User: The target is a bacterial DUF1059 domain-containing protein: MNTAFSYACKDCEGMEACPGKVIAATKDEVWKLMELHAVVAHGEDPSSWDADTRAYLGTLIKPA
The starting antibody Fv is: VH: QVQLVQSGAEVKKPGASVKVSCKAFGYTFTKHPMHWVRQAPGQGLEWVGWILRDEDDTRYAQKFQGRVTMTRDTSISTAYMELSRLRSDDTAVYYCARYRSPRKGGYEAYWGQGTMVTVSS VL: DIQMTQSPSSVSASVGDRVTIACQASQSISSHLNWYQQRPGKAPQLLIYKASNLESGVPSRFSGSGSGTDFTLTINSLQPEDFATYYCQQSKSSPLTFGGGTKLEIK

The predicted pose of the binder on its target:
């Protein structure tokens, strides 16, 4: 069986109050859902995330 | 107040290895990646690589791939960069640097004082 | 990799002058460009992040502009303490590449 991946928004520094969580079959799918969640739930623009921010966020993606 | 303090100068012969340390003060070390940048005498700045959180996730500039290893010890808030098979053109000041770029808010950059590594025969 | 081309490589100017330094990326980096000042024998210090935002404690005579591939650092009313080398750095993607530097000489 393939392992799924998850991201919990509360694990991100400064987002501790957000209950949002995404789970998908691949890390790439998790990234797409994470970015969409940031847009819909927080009004962010993911293109404003620089390399340092994206590296940090990537460390929050875990096997589900 | 954030502070990065690096280990002292090193003199090495070609073919040896060097391990530079960078101790972080004044913030939660485990939540922030550490960058390494070098500068040869009279030359510009060159990004060597970075190390991320507890997964030991690393990224190295292509020219250092296979010769550099970045590690960290979170129990003492210290990051390390080890460069092997040294050659004379590795002579440089090596800096650790932390960039804080939160999803919301400002941006901060903190640099260590630099560690001179001299490679001579 | 994204190459950063910085010009001029050096400039001589007088106290009170306006100096501009250019930085060009080989592909779009949006606004993910930082400017650093490095005084002789010291570590670089952040001046400007994300193209146009002054770091805390940086004098207002420094300003940055640009997006995409073309960026400018401007120093208005040059002061003696501004003698240093200036670097741009893209922060869009790894490897985080630097421009070649601009040495500012005050005369």
Where is the site?

Model: It covers the target's largely helical stretch from Ser47 to Leu60, plus strand residue Tyr7 and loop residues including Cys12, Glu13, Met15 and Glu44. All structures and binding outcomes here are computed, not measured.

Numbering is sequential along each chain. Binder residues are marked VH or VL, and unmarked ones are the target's. Each mutant is compared with the template, the best design so far.

User: If we make VH R103T with VL H32W, do we lose affinity?

Model: Yes, predicted affinity falls sharply. VH Arg103, in CDR-H3, hydrogen-bonds to Tyr7, forms a salt bridge with Glu44 and lies against Cys12, Met15, Trp49 and Leu57. VL His32 bonds to the Ser47 backbone. The mutant cannot be placed reliably, so its contacts are unknown.

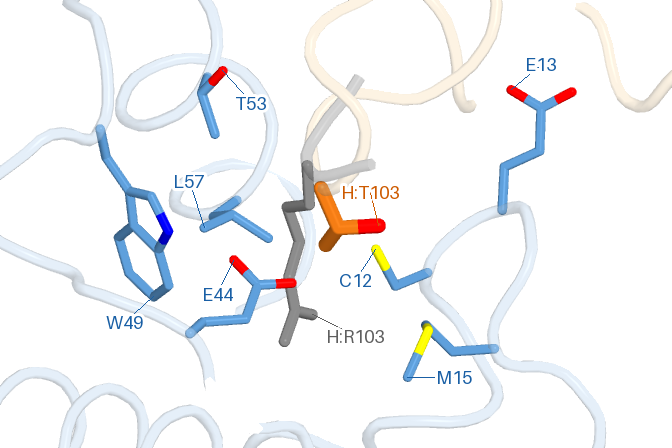
VH R103T near Glu44 and Trp49, with the old side chain gray, the new one orange and target residues blue. Only one of the repeated predictions is pictured each time, with dashes for its possible hydrogen bonds; only those that persist from model to model count as bonds in the text.

User: In which direction does VH H32V/S101Y push binding?

Model: Nowhere; predicted binding stays put. VH Ser101 hydrogen-bonds to Asp50 and Thr53, whereas tyrosine only brushes Ser48 and Thr53, suggesting those bonds are dispensable here. VH position 32 is marginal before and after. The template stays.

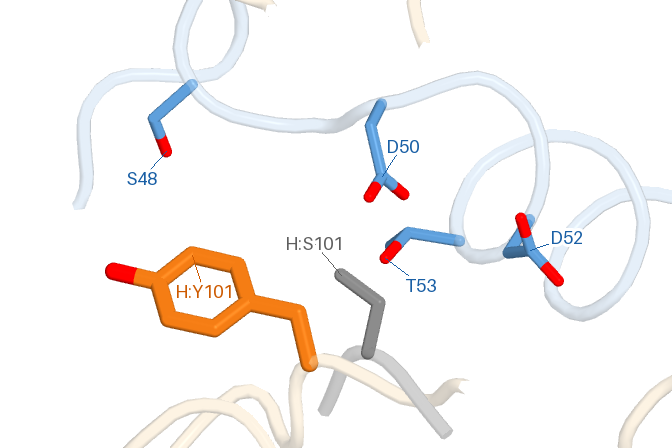
VH S101Y near Ser48, Asp50 and Thr53.

User: If the binder carries VH S101L and VL S93E, does binding get stronger?

Model: Yes, it is predicted to, and this becomes the template. Leucine trades the serine's hydrogen bonds for packing against Glu13, while VL position 93 still only grazes Ala51. New contacts elsewhere with Asp52, Tyr56 and Thr59 suggest that a shifted fit contributes.

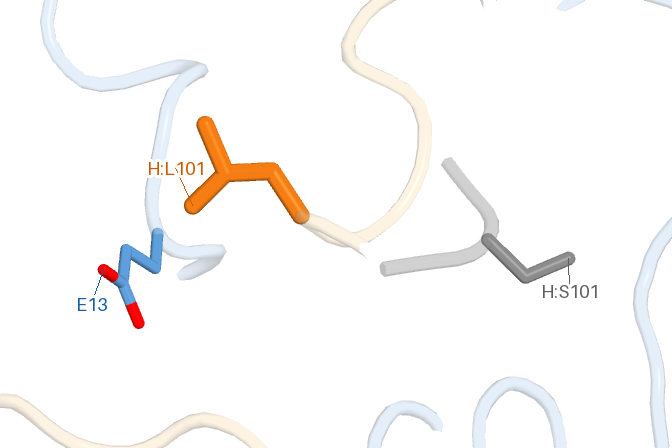
VH S101L near Glu13, with the old binder laid onto the new pose.

User: What is the expected outcome of VH T28G with VL H32N?

Model: Probably improved binding, and both carry forward. In CDR-L1, asparagine bonds to the Ser48 backbone and rests against Asp50, replacing histidine's bonds to Ser47 and Asp50. The glycine gives up a faint touch on Glu13, which gains a salt bridge with VH Arg100. Either mutation could be responsible.

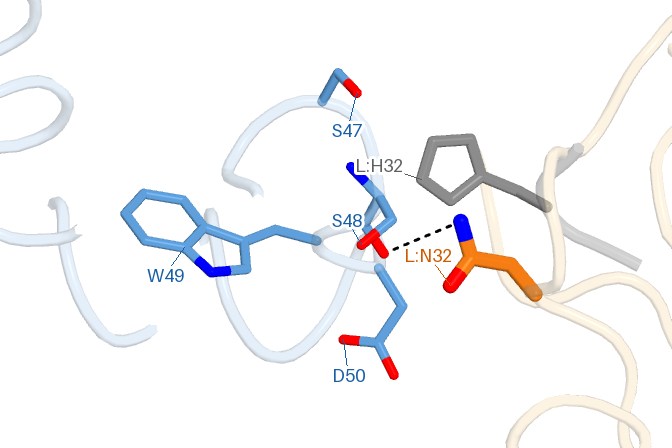
VL H32N near Ser47, Ser48 and Asp50.

User: What verdict do you give VH L101S/E108R with VL S91R?

Model: Favourable; predicted binding goes up, making this the template. VL Arg91, in CDR-L3, keeps the backbone bond to Ala51 and adds a salt bridge with Asp52. VH Ser101 regains its bonds to Asp50 and Thr53, while VH position 108 has no lasting contact either way. Positive charge and a hydroxyl plausibly suit this acidic patch, though their effects are not separated.

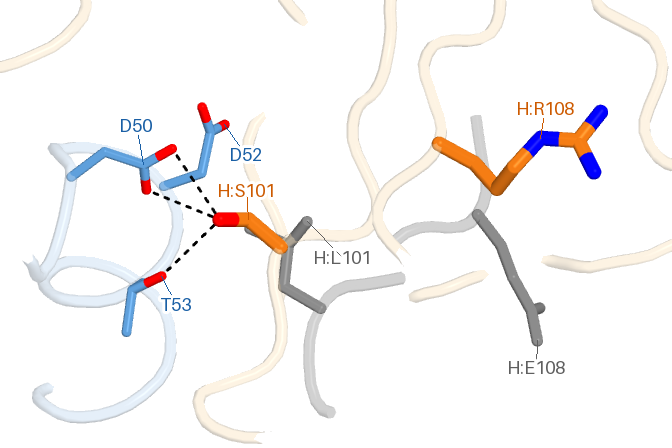
VH L101S/E108R, shown with Asp50, Asp52 and Thr53.

User: Do we lose affinity with VH R103F and VL K92N?

Model: Yes, modelled affinity falls. Phenylalanine still lies against Trp49 and Leu57 but cannot reproduce arginine's bonds to Tyr7 and Glu44, so packing alone may not suffice. The asparagine also drops VL Lys92's bond to the Ser47 backbone.

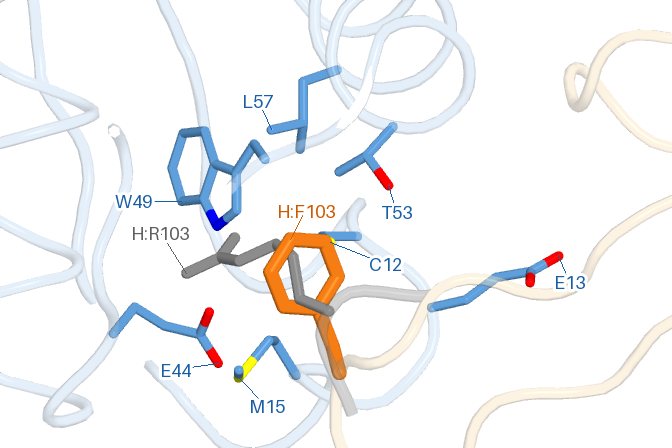
VH R103F near Glu44, Trp49 and Leu57.

User: Which way does VH S101R with VL E93D/L96E push binding?

Model: Steeply downward, in the prediction. VH Arg101 keeps a bond to Thr53 but none to Asp50, and VL Asp93 remains peripheral. VL Glu96 replaces leucine's packing against Ala51 with a carboxylate near Asp52, which may repel it.

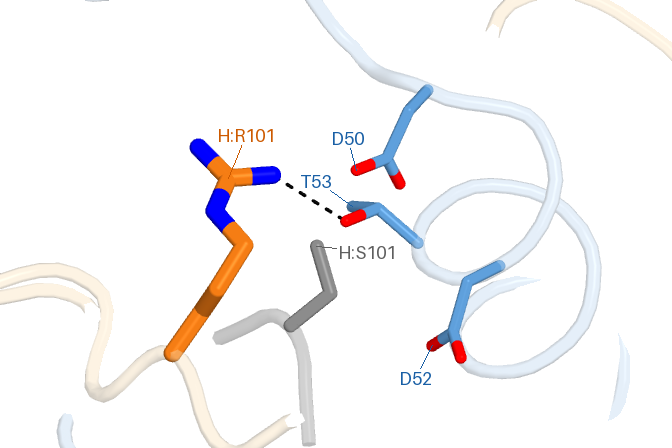
VH S101R near Asp50, Asp52 and Thr53.

User: Would VH F29E/R103L with VL R91S strengthen binding?

Model: No, it is predicted to weaken instead. Leucine contacts Cys12, Met15 and Trp49, but the bond to Tyr7 and the salt bridges to Glu44 and Asp52 disappear with the two arginines, a likely cost. VH position 29 loses only a glancing contact with Glu13.

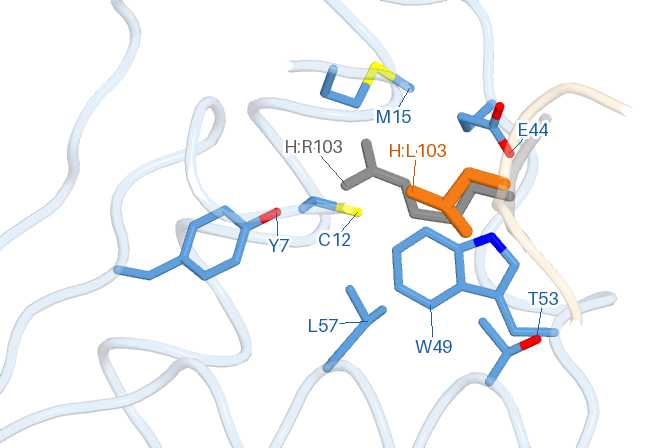
VH R103L near Tyr7, Met15 and Glu44.

User: What should we expect from VH Y107R with VL R91S?

Model: Probably greatly diminished binding. VH Tyr107 only skims Asp50, and its replacement forms a salt bridge with Glu13. That apparently does not compensate for losing VL Arg91's bridge to Asp52, along with packing elsewhere against Ala55 and Thr59.

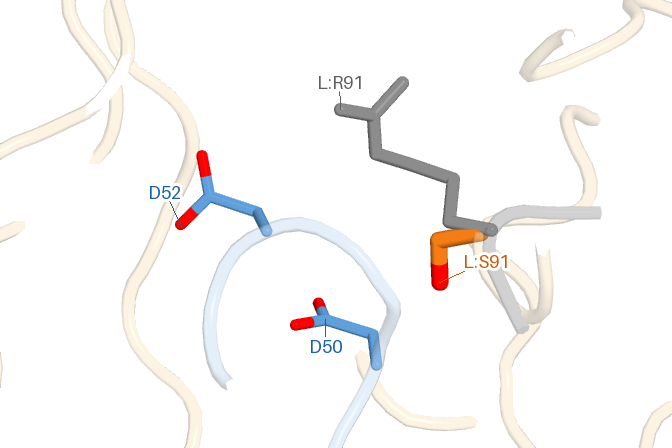
VL R91S near Asp50 and Asp52.

User: What is your verdict on VH P33L/L52Y with VL R91N?

Model: Very unfavourable; computed binding drops steeply. Asparagine preserves the backbone bond to Ala51 but not the Asp52 salt bridge. VH Leu33 adds contact with Asp52, and VH Tyr52 lies against Tyr56 instead of Ala55. Both lost charge and added bulk against the helix may matter.

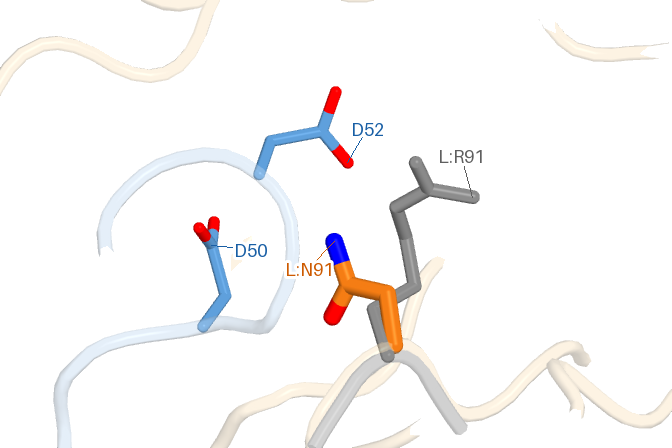
VL R91N near Asp50 and Asp52.

User: If we make VH L52F with VL R91S/K92R, do we lose affinity?

Model: Yes, predicted affinity falls a long way. Phenylalanine keeps leucine's contact with Ala55 but loses Thr59, and serine gives up the Asp52 bridge. VL Arg92 adds a bond to the Trp49 backbone, seemingly too little to compensate, and remains near the like-charged Arg54.

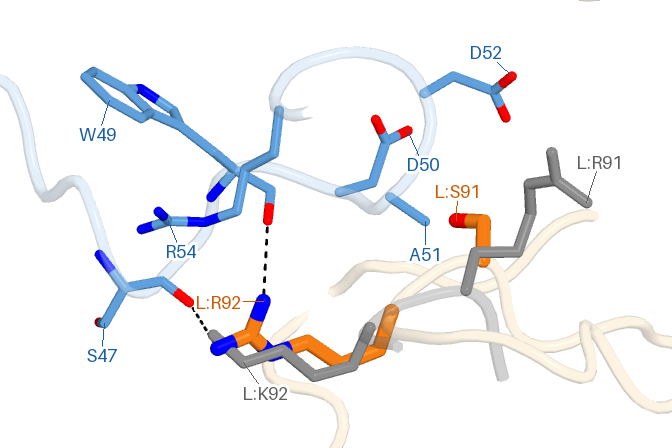
VL R91S/K92R near Trp49, Asp52 and Arg54.

User: In which direction does VH R103S/Y107A move binding?

Model: Downward, as modelled. Serine bonds to the Glu13 backbone but appears too short to replace arginine's contacts with Tyr7, Glu44 and their hydrophobic neighbours. The alanine removes only a light touch on Asp50.

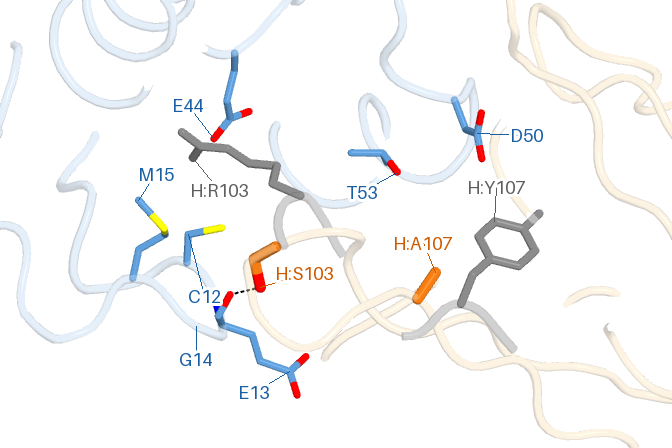
VH R103S/Y107A near Glu13, Glu44 and Asp50.

User: With VH R103H and VL L96M, does binding get stronger?

Model: No, it is expected to weaken. Histidine hydrogen-bonds to Glu44 and contacts Cys12 and Met15, but misses Tyr7, Trp49 and Leu57. Methionine sits against Ala51 as leucine does, so arginine's lost reach and charge seem the likelier cause.

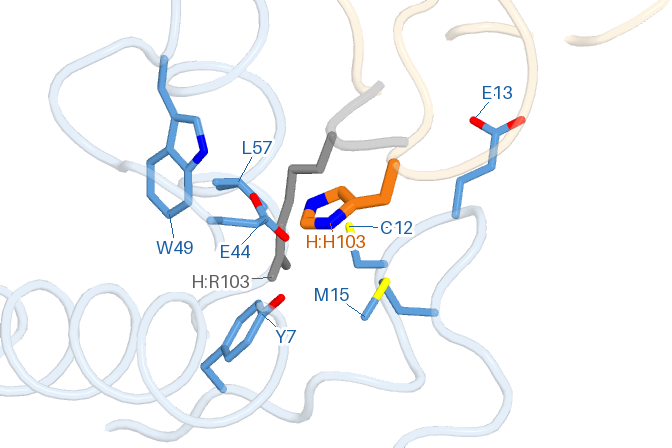
VH R103H near Tyr7, Met15 and Glu44.

User: What is the expected outcome of VH Y107N with VL K92Y?

Model: Probably diminished binding. VH position 107 still only skims Asp50, while VL Tyr92 loses lysine's bond to Ser47 and merely grazes Ala51. CDR-H1 also loses packing against Ala55, Tyr56 and Thr59, which may contribute.

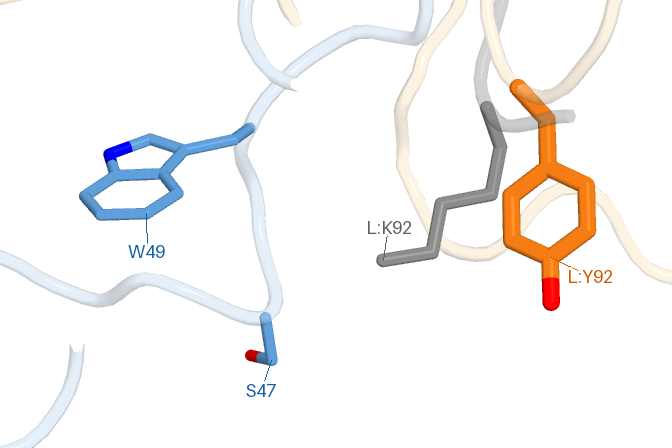
VL K92Y near Ser47 and Trp49.

User: How do you judge VH Y27V with VL K92N?

Model: Neutral; predicted binding is flat, and the template stays. Valine sheds a faint contact with Glu13. VL position 92 loses its bond to the Ser47 backbone, but VL Ser30 gains one. This tolerance suggests that VH R103F drives the loss when paired with VL K92N.

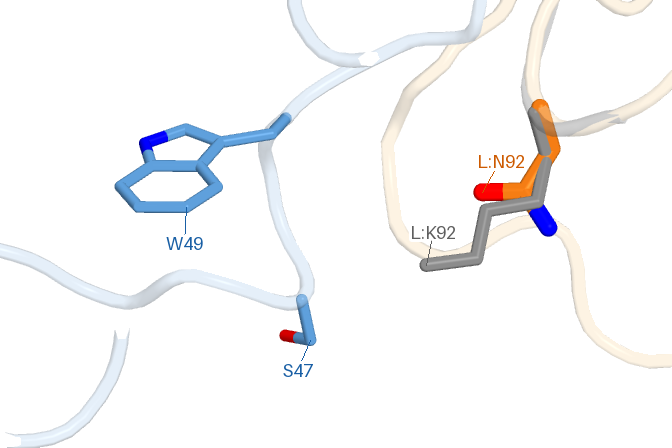
VL K92N near Ser47 and Trp49.

User: Does VH R103L with VL N32S cost affinity?

Model: Yes, computed affinity falls. Leucine retains Met15, Trp49 and Leu57 as neighbours but cannot bond to Tyr7 or Glu44. Serine loses VL Asn32's bond to the Ser47 backbone and its close fit against Asp50. Missing polar contacts on either chain could explain the drop.

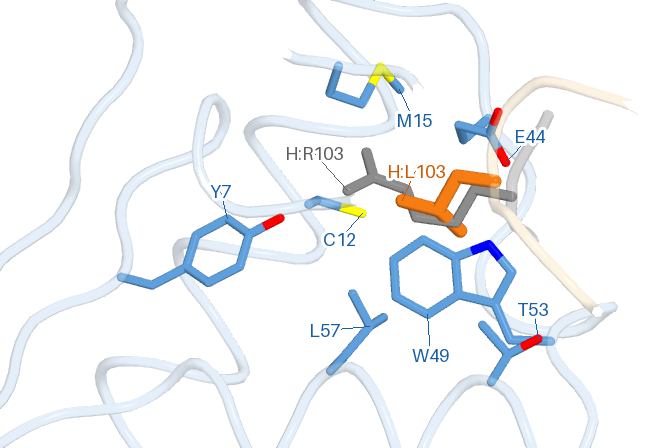
VH R103L near Glu44, Trp49 and Leu57.

User: Where does VH R53G with VL K50F push binding?

Model: Far downward, by prediction. Glycine removes VH Arg53's contact with Thr59 and may loosen CDR-H2. In CDR-L2, phenylalanine rests against Ser48 but cannot donate lysine's hydrogen bond to its backbone.

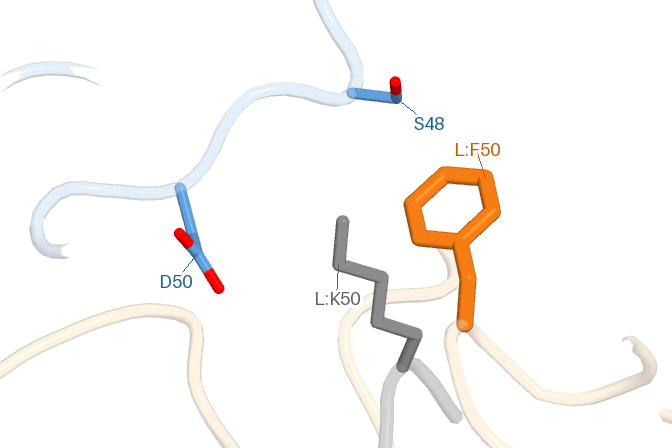
VL K50F near Ser48 and Asp50.

User: Would VL S30N/E93D make binding stronger?

Model: No, predicted binding stays about the same, so neither is kept. VL position 30 still only brushes Ser47, and VL position 93 loses a faint touch on Ala51. Both seem peripheral, and the accompanying loss of VL Asn32's bond to Ser47 is tolerated.

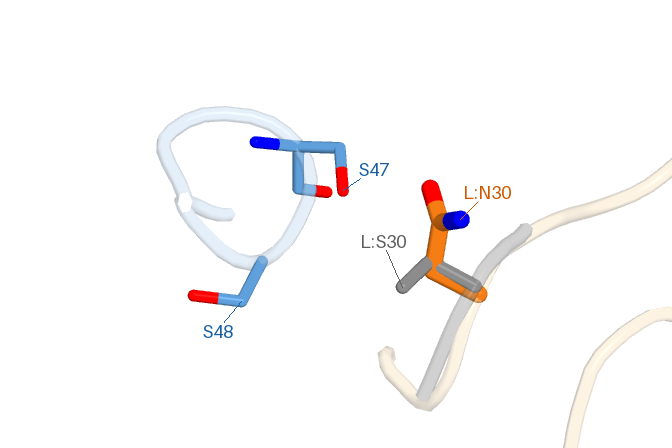
VL S30N near Ser47 and Ser48.

User: Which design is best overall?

Model: The template carrying VH T28G/E108R and VL H32N/S91R/S93E, with VH Ser101 restored. It is predicted to bind far better than the start, with a confidently modelled interface.

Its sequence is: VH: QVQLVQSGAEVKKPGASVKVSCKAFGYGFTKHPMHWVRQAPGQGLEWVGWILRDEDDTRYAQKFQGRVTMTRDTSISTAYMELSRLRSDDTAVYYCARYRSPRKGGYRAYWGQGTMVTVSS VL: DIQMTQSPSSVSASVGDRVTIACQASQSISSNLNWYQQRPGKAPQLLIYKASNLESGVPSRFSGSGSGTDFTLTINSLQPEDFATYYCQQRKESPLTFGGGTKLEIK

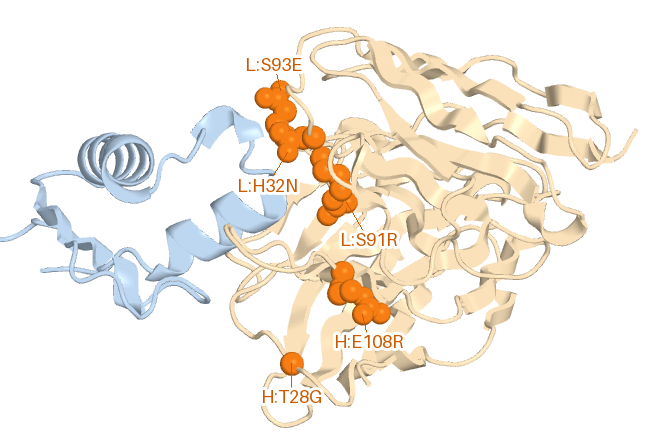
The final complex, with the target pale blue, the binder pale orange and side chains that differ from the start as orange spheres.

User: What does this target want from a binder?

Model: The predictions favour long, positive side chains facing its acidic residues. VH Arg103 reaches Glu44 and Tyr7 while lying against Met15, Trp49 and Leu57, and VL Arg91 pairs with Asp52. Every mutant replacing either arginine fares worse, though each carries other mutations too.

Around them, the favoured design uses hydrogen-bond donors: VL Asn32 and VL Lys50 for the Ser47 and Ser48 backbone, VH His35 for Asp52, and the more replaceable VH Ser101 for Asp50 and Thr53. VH Pro33, VH Trp50, VH Leu52, VH Arg53 and VL Leu96 cover the helix face of Ala51, Ala55 and Thr59.

The predictions argue against giving up either arginine's salt bridge for hydrophobic packing. More tentatively, they discourage an acid at VL position 96, aromatics at VH position 52 or VL position 50, and glycine at VH position 53.